The starting design is a 90-residue helical minibinder against a TfoX/Sxy family protein from Microbulbifer.

Target sequence: MSSEEELLSRVRKAFSQVPNVTERRMFGSMGFLVNGNLCIGCRPERIMCRIDPELHDKAIAQNGCRTVVMRGHEYRGWVYVDADSVRTQHSLKRWIDQALSYVESLPPKER

Starting binder sequence: SEALREVKAVLREMLRKVARMPPEERALKMRLIGEVRVAVLRAKGEPDPEEKVEEALDYLDMALDNRPEMREPAARLRRAARRYVREILQ

Here is the predicted structure of the unmutated complex.
């Protein structure tokens, strides 16, 4: 079983009881959108999490967590978390729940 | 087409709004608006125009995330761009 399959399956499991979730490919990843807002992006080697920007510095102080950079621009409030840092379902769910807490507070978007 | 005219009109509206933002925000947002325009204009020549247009829209949405006033025009842009892609795929 590939690393991609394992991590993606684990992310799907973490979202199984979350209402209004859709999956769509985004940024070369499988995106998990909550009420139309991107919450988690998943690749075999890492997840991308949308979190409260006020908690960004605290998040990136943690091992295996770093600021998302796309096209040379750093995105405060968006972090990559290495797959090696979320090897247990508990550790993965901790990151996903932090992202959900923020994203569920956002106005819904059209899909 | 009507959908393409709407895409262009919404992009112009969005550029006007971005022009009023602080200078440090403008370059990225203007670049990504331009990338949507290019993706839409090149759509007829693309093997997978839906993928290219959606990708450009996703990058733009992420860059506009800090500006709630941009949510409504971004939604109109995506609807119009999707309509145009459906037209060229028929």
């Amino acid at each position: 079983m590939s690393s991609e399959e394992e991590l993606l399956s684990r992310v799907r499991k973490a979202f199984s009881q979350v209402p209004n979730v859709t999956e769509r490919r985004m940024f070369g990843s499988m995106g998990f959108l909550v009420n139309g807002n991107l919450c988690i992006g998943c690749r075999p080697e890492r997840i991308m999490c949308r979190i409260d920007p006020e908690l960004h510095d605290k998040a990136i102080a943690q091992n295996g967590c770093r600021t998302v950079v796309m096209r040379g621009h750093e995105y405060r409030g968006w972090v990559y978390v290495d797959a090696d840092s979320v090897r247990t379902q508990h550790s993965l769910k901790r990151w996903i729940d932090q992202a959900l807490s923020y994203v569920e507070s956002l106005p819904p978007k059209e899909r | 087409s009507e959908a393409l005219r709407e895409v262009k009109a919404v992009l112009r509206e969005m550029l006007r709004k971005v022009a009023r933002m602080p200078p440090e925000e403008r370059a990225l947002k203007m670049r990504l608006i331009g990338e949507v325009r290019v993706a839409v204009l090149r759509a007829k020549g693309e093997p997978d125009p839906e993928e290219k247009v959606e990708e450009a829209l996703d990058y733009l949405d992420m860059a506009l995330d800090n500006r709630p006033e941009m949510r409504e025009p971004a939604a109109r842009l995506r609807r119009a761009a999707r309509r145009y892609v459906r037209e060229i795929l028929q």

Binder helix 3 lies across the middle of the site. Its Y59 and M62 rest on the target's F27 and M70, with M62 also reaching Y75 and W78. Its E54 and D58 form salt bridges with target R24, and D65 with target R50 and K109. On helix 2, L28 touches target H73 and E35 pairs with target R71. Helix 4 faces the target's C-terminal tail, where binder R79 pairs with E110.

All structures and outcomes here are computed, and none has been tested experimentally. Each mutant is built on and compared with the baseline, the best design up to that point.

## Mutant 1: E35R+R79I

The predicted interface for E35R+R79I is far worse than the baseline's. Binder position 35 trades its salt bridge with target R71 for a nearby like charge, and I79 drops the bridge to target E110. Either lost pair could contribute.

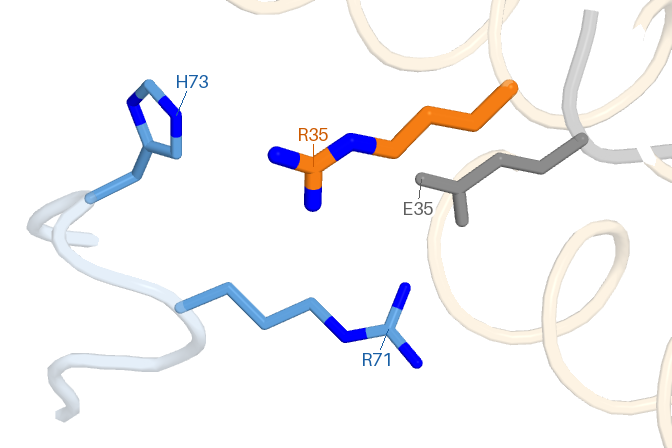
E35R near target R71 and H73, with the old side chain gray, the new one orange and target residues blue. Only one of the repeated predictions is pictured each time, with dashes for its possible hydrogen bonds; the text goes by what most predictions agree on, which may be fewer bonds.

## Mutant 2: L28F+R71N

Predicted binding after L28F+R71N is stronger. The binder's R71 sat close to the target's positive R50 and K109; neutral asparagine probably relieves that repulsion while still touching K109. The larger F28 keeps target H73 and also reaches Y75. Both substitutions enter the baseline.

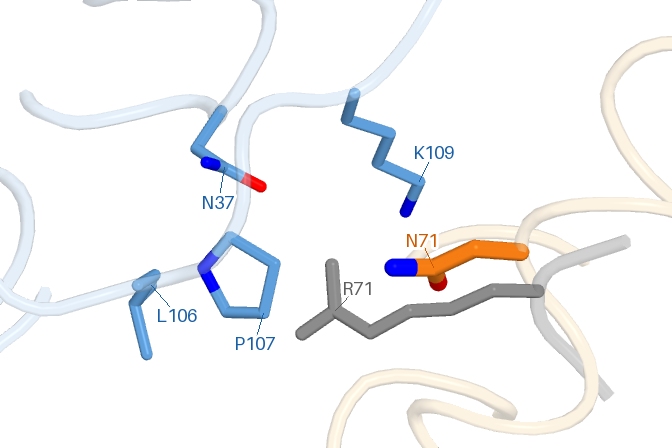
R71N with target N37, L106, P107 and K109.

## Mutant 3: D58V+A75H

D58V+A75H strongly disfavors binding in the model. V58 still touches target M26 and F27, but cannot form aspartate's salt bridges with R24 and R111. Binder E54 also loses target R24, and M62 loses F27. New hydrogen bonds from H75 to target E110 apparently do not compensate.

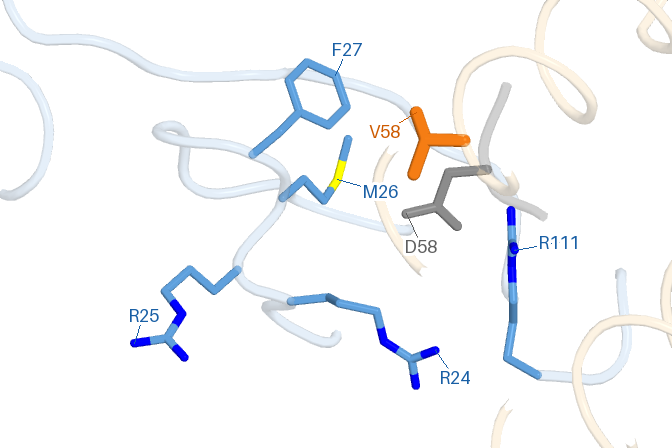
D58V with target R24, M26, F27 and R111.

## Mutant 4: M62L+R79L

Predicted binding by M62L+R79L trails the baseline. L62 keeps most of methionine's hydrophobic neighbors but no longer reaches target M48, while L79 gives up the salt bridge to target E110. Shorter reach or lost charge could be responsible.

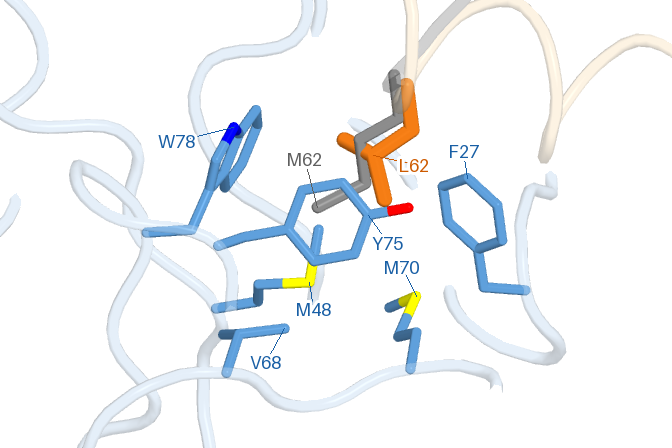
M62L among target F27, M48, M70, Y75 and W78.

## Mutant 5: D58I+Y59W

With D58I+Y59W, the binder's modelled grip loosens greatly. I58 lacks the salt bridges to target R24 and R111, and W59 retains only M70 of tyrosine's partners F27, M70 and R71. The pose shifts, and binder positions 58, 59 and 62 all leave target F27, suggesting a disrupted hydrophobic center.

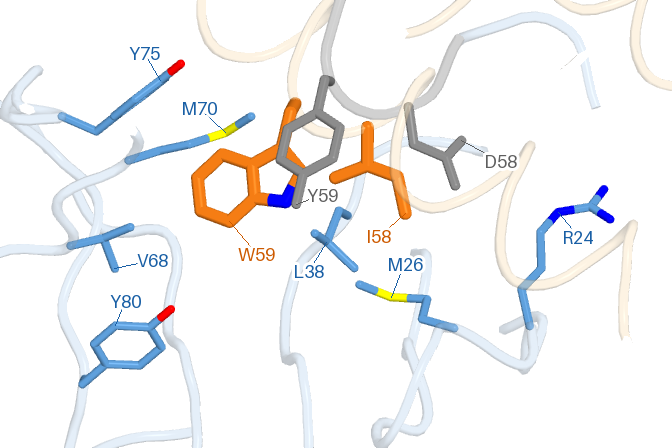
D58I+Y59W with target R24, M26, L38 and M70.

## Mutant 6: D58M+N71Y

For D58M+N71Y, the model expects binding to fall sharply. M58 touches only target M26, without aspartate's salt bridges, and binder Y71 finds no stable partner where asparagine touched target K109. Binder Y59 and M62 again come away from target F27.

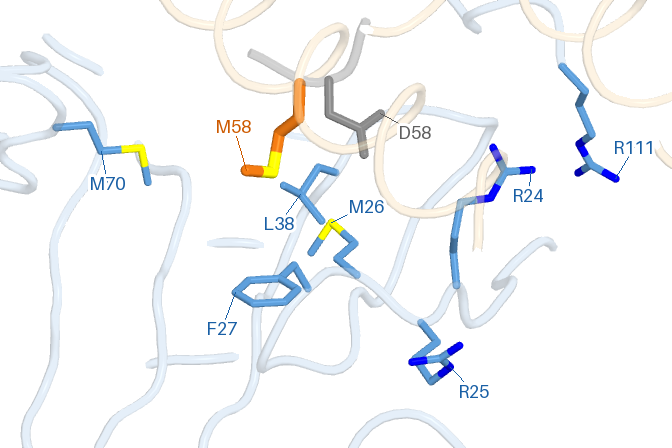
D58M with target R24, M26, F27 and R111.

## Mutant 7: L32W+A63V

The predicted interface for L32W+A63V is worse than the baseline's. Both larger side chains turn glancing contacts into packing, W32 against target R71 and V63 against target Y75. However, binder E35 loses its salt bridge to target R71, so the added bulk may displace a more useful interaction.

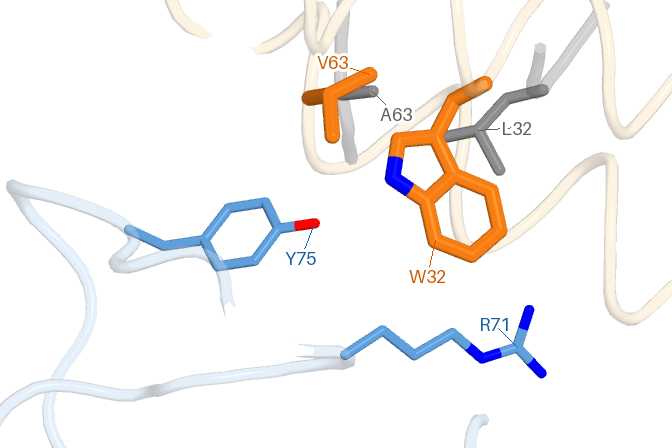
L32W+A63V beside target R71 and Y75.

## Mutant 8: E35Q+A75H

Predicted binding after E35Q+A75H is weaker. Q35 reduces the salt bridge with target R71 to a hydrogen bond. H75 again hydrogen-bonds to target E110, but binder R79 loses its bridge to that residue. Neutral hydrogen bonds seem a poor exchange for these charge pairs.

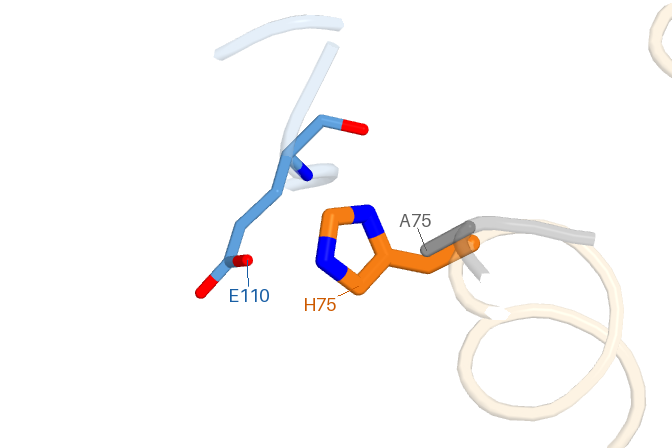
A75H beside target E110.

## Mutant 9: D58M+D61E

D58M+D61E is predicted to disfavor binding strongly. M58 again loses target R24, R111 and F27. The longer E61 switches its salt bridge from target R111 to R24, yet binder Y59 and M62 still lose F27. An acid elsewhere on the helix does not appear to stand in for D58.

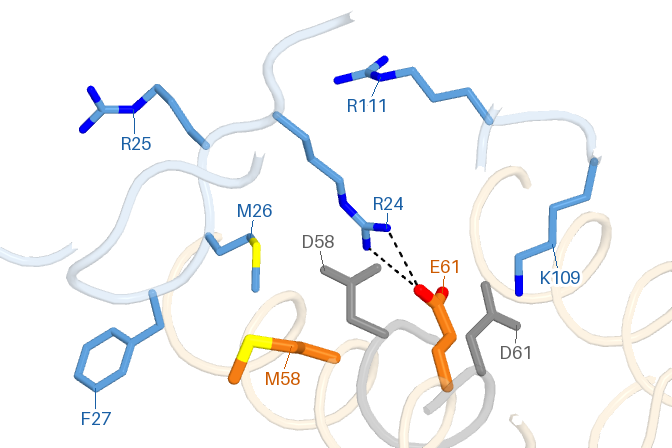
D58M+D61E with target R24, M26, F27 and R111.

## Mutant 10: M62F+D65Q

Predicted binding by M62F+D65Q resembles the baseline's. F62 keeps all of methionine's contacts and adds target L38. Q65 loses the salt bridges to target R50 and K109 but hydrogen-bonds to R50 and W78. Both may be tolerated, or a gain may offset a loss. Neither is carried forward.

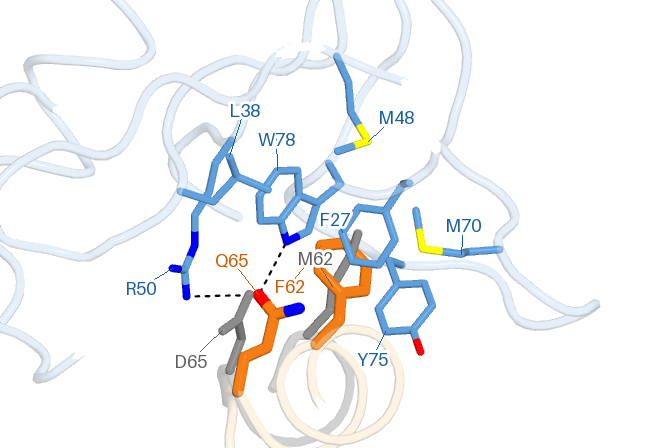
M62F+D65Q with target F27, L38, R50 and W78.

## Mutant 11: D65W+R82M

D65W+R82M greatly loosens the predicted grip. W65 lies against target P53 and Y75, abandoning aspartate's polar contacts with R50, K109 and W78. M82 removes a like charge near target R24 but makes no lasting contact. The lost polar network is the likelier cause.

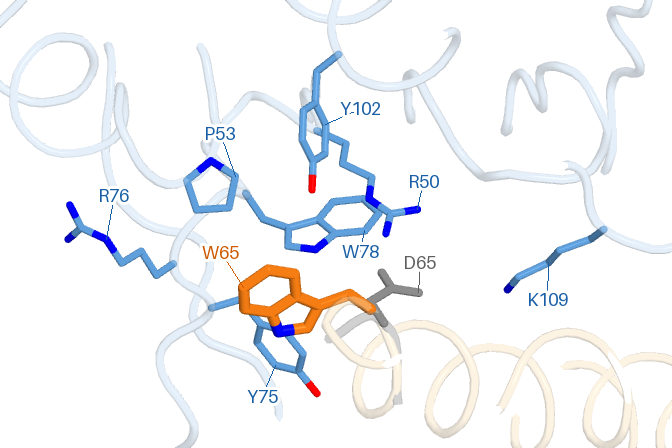
D65W with target R50, P53, Y75 and W78.

## Mutant 12: Y59F+D65V

For Y59F+D65V, the model expects binding to fall steeply. The complex cannot be placed reliably, so new contacts cannot explain the result. Chemically, F59 removes the hydroxyl from a ring that lay on target F27, M70 and R71, and valine's side chain cannot hydrogen-bond to target R50 or W78.

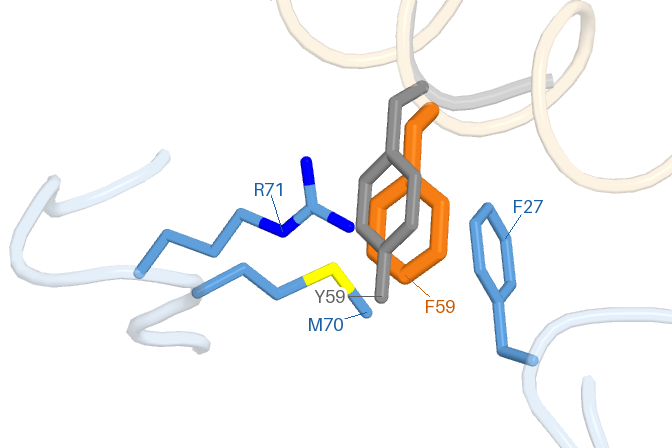
Y59F with target F27, M70 and R71.

## Mutant 13: M62D+A63I

The predicted interface for M62D+A63I is far worse than the baseline's, and again no trustworthy pose emerges. D62 puts a charge where methionine sat among target F27, M48, M70, Y75 and W78, which is plausibly costly. I63 adds bulk where alanine just grazed target Y75.

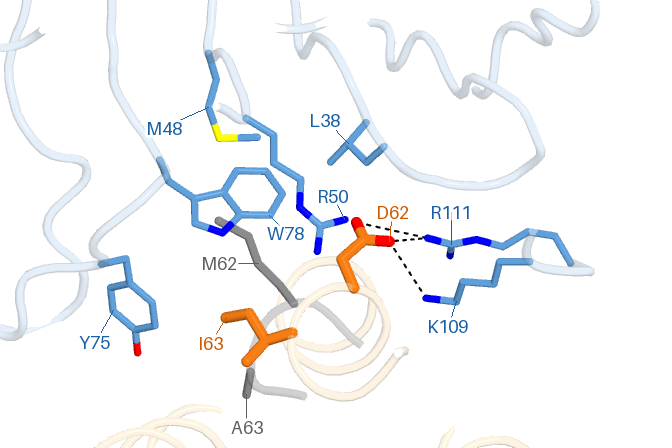
M62D+A63I with target M48, Y75 and W78.

## Mutant 14: D58H+R79L

Predicted binding after D58H+R79L is much weaker. H58 keeps only target M26, losing F27 and the bridges to R24 and R111, while L79 loses target E110. As with each earlier replacement of D58, binder M62 leaves target F27, which suggests that the aspartate helps seat helix 3.

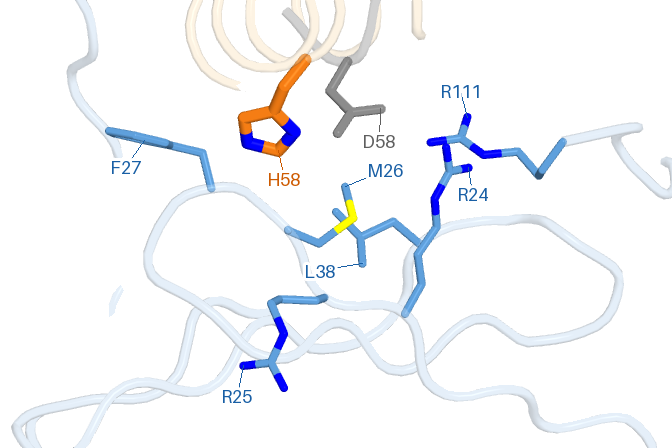
D58H with target R24, M26, F27 and R111.

## Mutant 15: E35M+E54Y

E35M+E54Y strongly disfavors binding in the model. M35 packs against target R71 and Y54 only brushes target R24, where both glutamates formed salt bridges. Uncharged contact appears insufficient at these arginines, though the two losses cannot be separated.

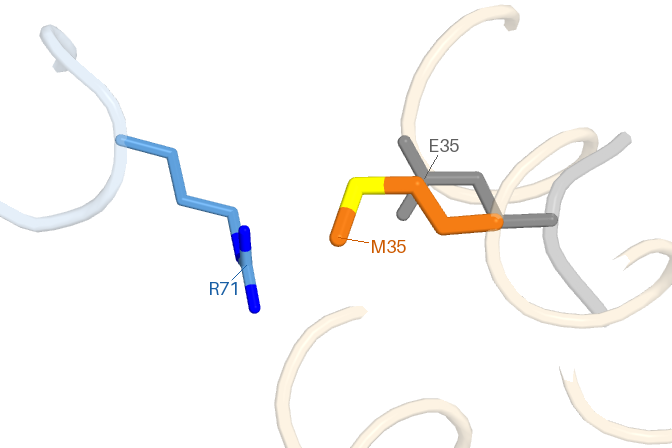
E35M beside target R71.

## Mutant 16: F28H+A74V

Predicted binding by F28H+A74V surpasses the baseline. H28 preserves the ring contacts with target H73 and Y75 and adds a hydrogen bond to Y75, a plausible source of the gain. Binder position 74 has no persistent target contact before or after, so its role is unexplained. Both substitutions are carried forward.

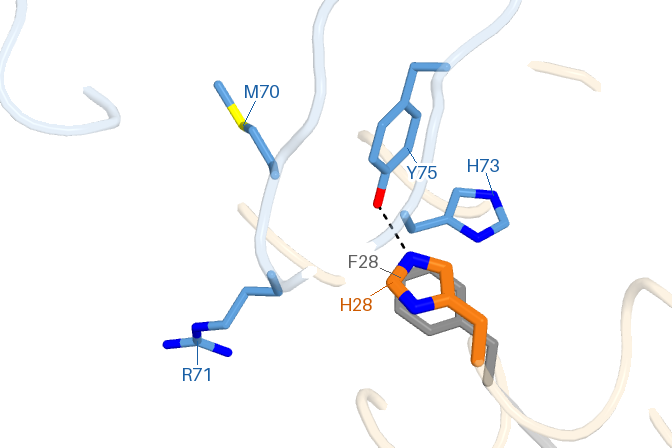
F28H with target M70, R71, H73 and Y75.

## Mutant 17: L32E+D65S

L32E+D65S tightens the predicted grip. Where leucine barely reached the target, E32 forms a salt bridge with target R71, taking over from binder E35. S65 loses the bridge to target R50 but keeps a backbone hydrogen bond to it and a hydrogen bond to W78.

Helix 4 also rearranges its contacts: binder P68 meets target L106 and P107, and N71 hydrogen-bonds to target N37, while R79 loses its bridge to target E110. The smaller serine may permit this fit, but neither substitution is isolated. Both join the baseline.

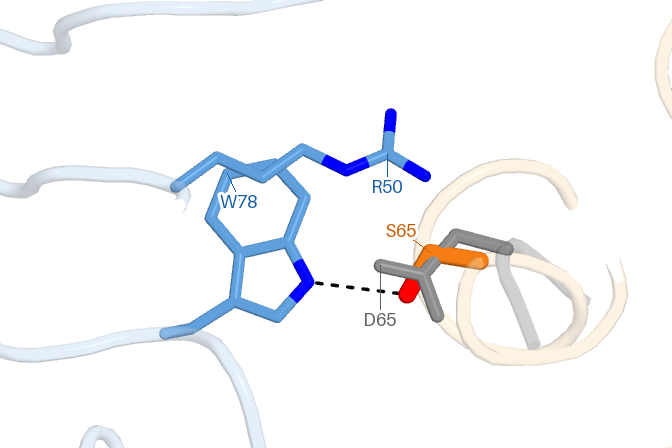
D65S with target R50 and W78.

## Mutant 18: N71Y+R78V

For N71Y+R78V, the model expects binding to fall. Binder Y71 hydrogen-bonds to target Y102 and lies against L106 and P107, but loses asparagine's hydrogen bonds to N37 and the P107 backbone. V78 removes a like charge near target R24 and touches K109. Binder Y59, S65 and P68 each lose a contact, so the ring may unsettle the wider fit.

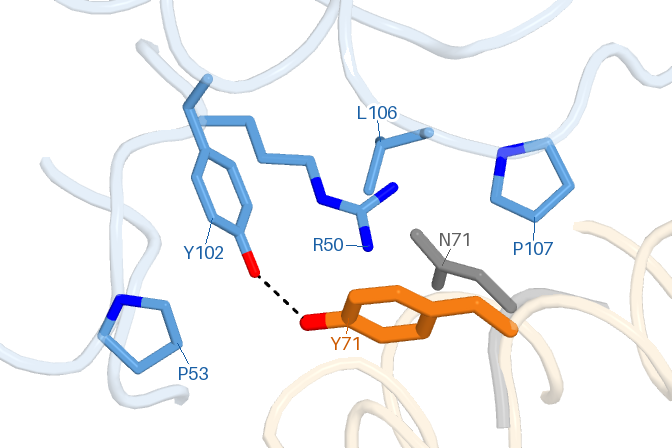
N71Y with target Y102, L106 and P107, the old binder overlaid on the new pose.

## The resulting design

The best design overall is mutant 17, which carries L28H+L32E+R71N+A74V+D65S relative to the start. Its predicted binding is far better than the starting design's, and its interface is modelled with confidence.

Final binder sequence: SEALREVKAVLREMLRKVARMPPEERAHKMREIGEVRVAVLRAKGEPDPEEKVEEALDYLDMALSNRPEMNEPVARLRRAARRYVREILQ

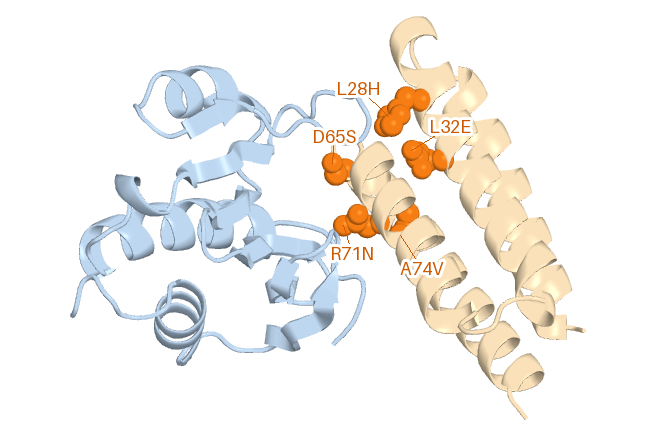
The whole final complex, with the target pale blue, the binder pale orange and side chains that differ from the start as orange spheres.

## What the target wants

Substitutions come in pairs throughout, so preferences at single positions are inferences. The predictions favor a hydrophobic center, with binder Y59 and M62 covering target F27 and M70, and M62 extending to Y75 and W78. Phenylalanine appears tolerable at 62, while mutants with leucine or aspartate there fare worse.

Around that center, the predictions favor acids facing the target's arginines. Binder D58, paired with target R24 alongside E54, has the most consistent support, since every mutant replacing it is predicted to bind far worse. Target R71 appears to want a glutamate, supplied from binder position 35 or 32.

At the edges, modest polar side chains are favored: binder H28 against target H73 and Y75, S65 by target R50 and W78, and N71 between target N37 and P107. Binder position 65 seems to need hydrogen bonding more than charge.

The predictions argue against positive charge facing target R71, R50 or K109, hydrophobic side chains at binder positions 58 and 65, and tyrosine at binder position 71. Added packing that costs a salt bridge or a hydrogen bond generally goes with weaker predicted binding.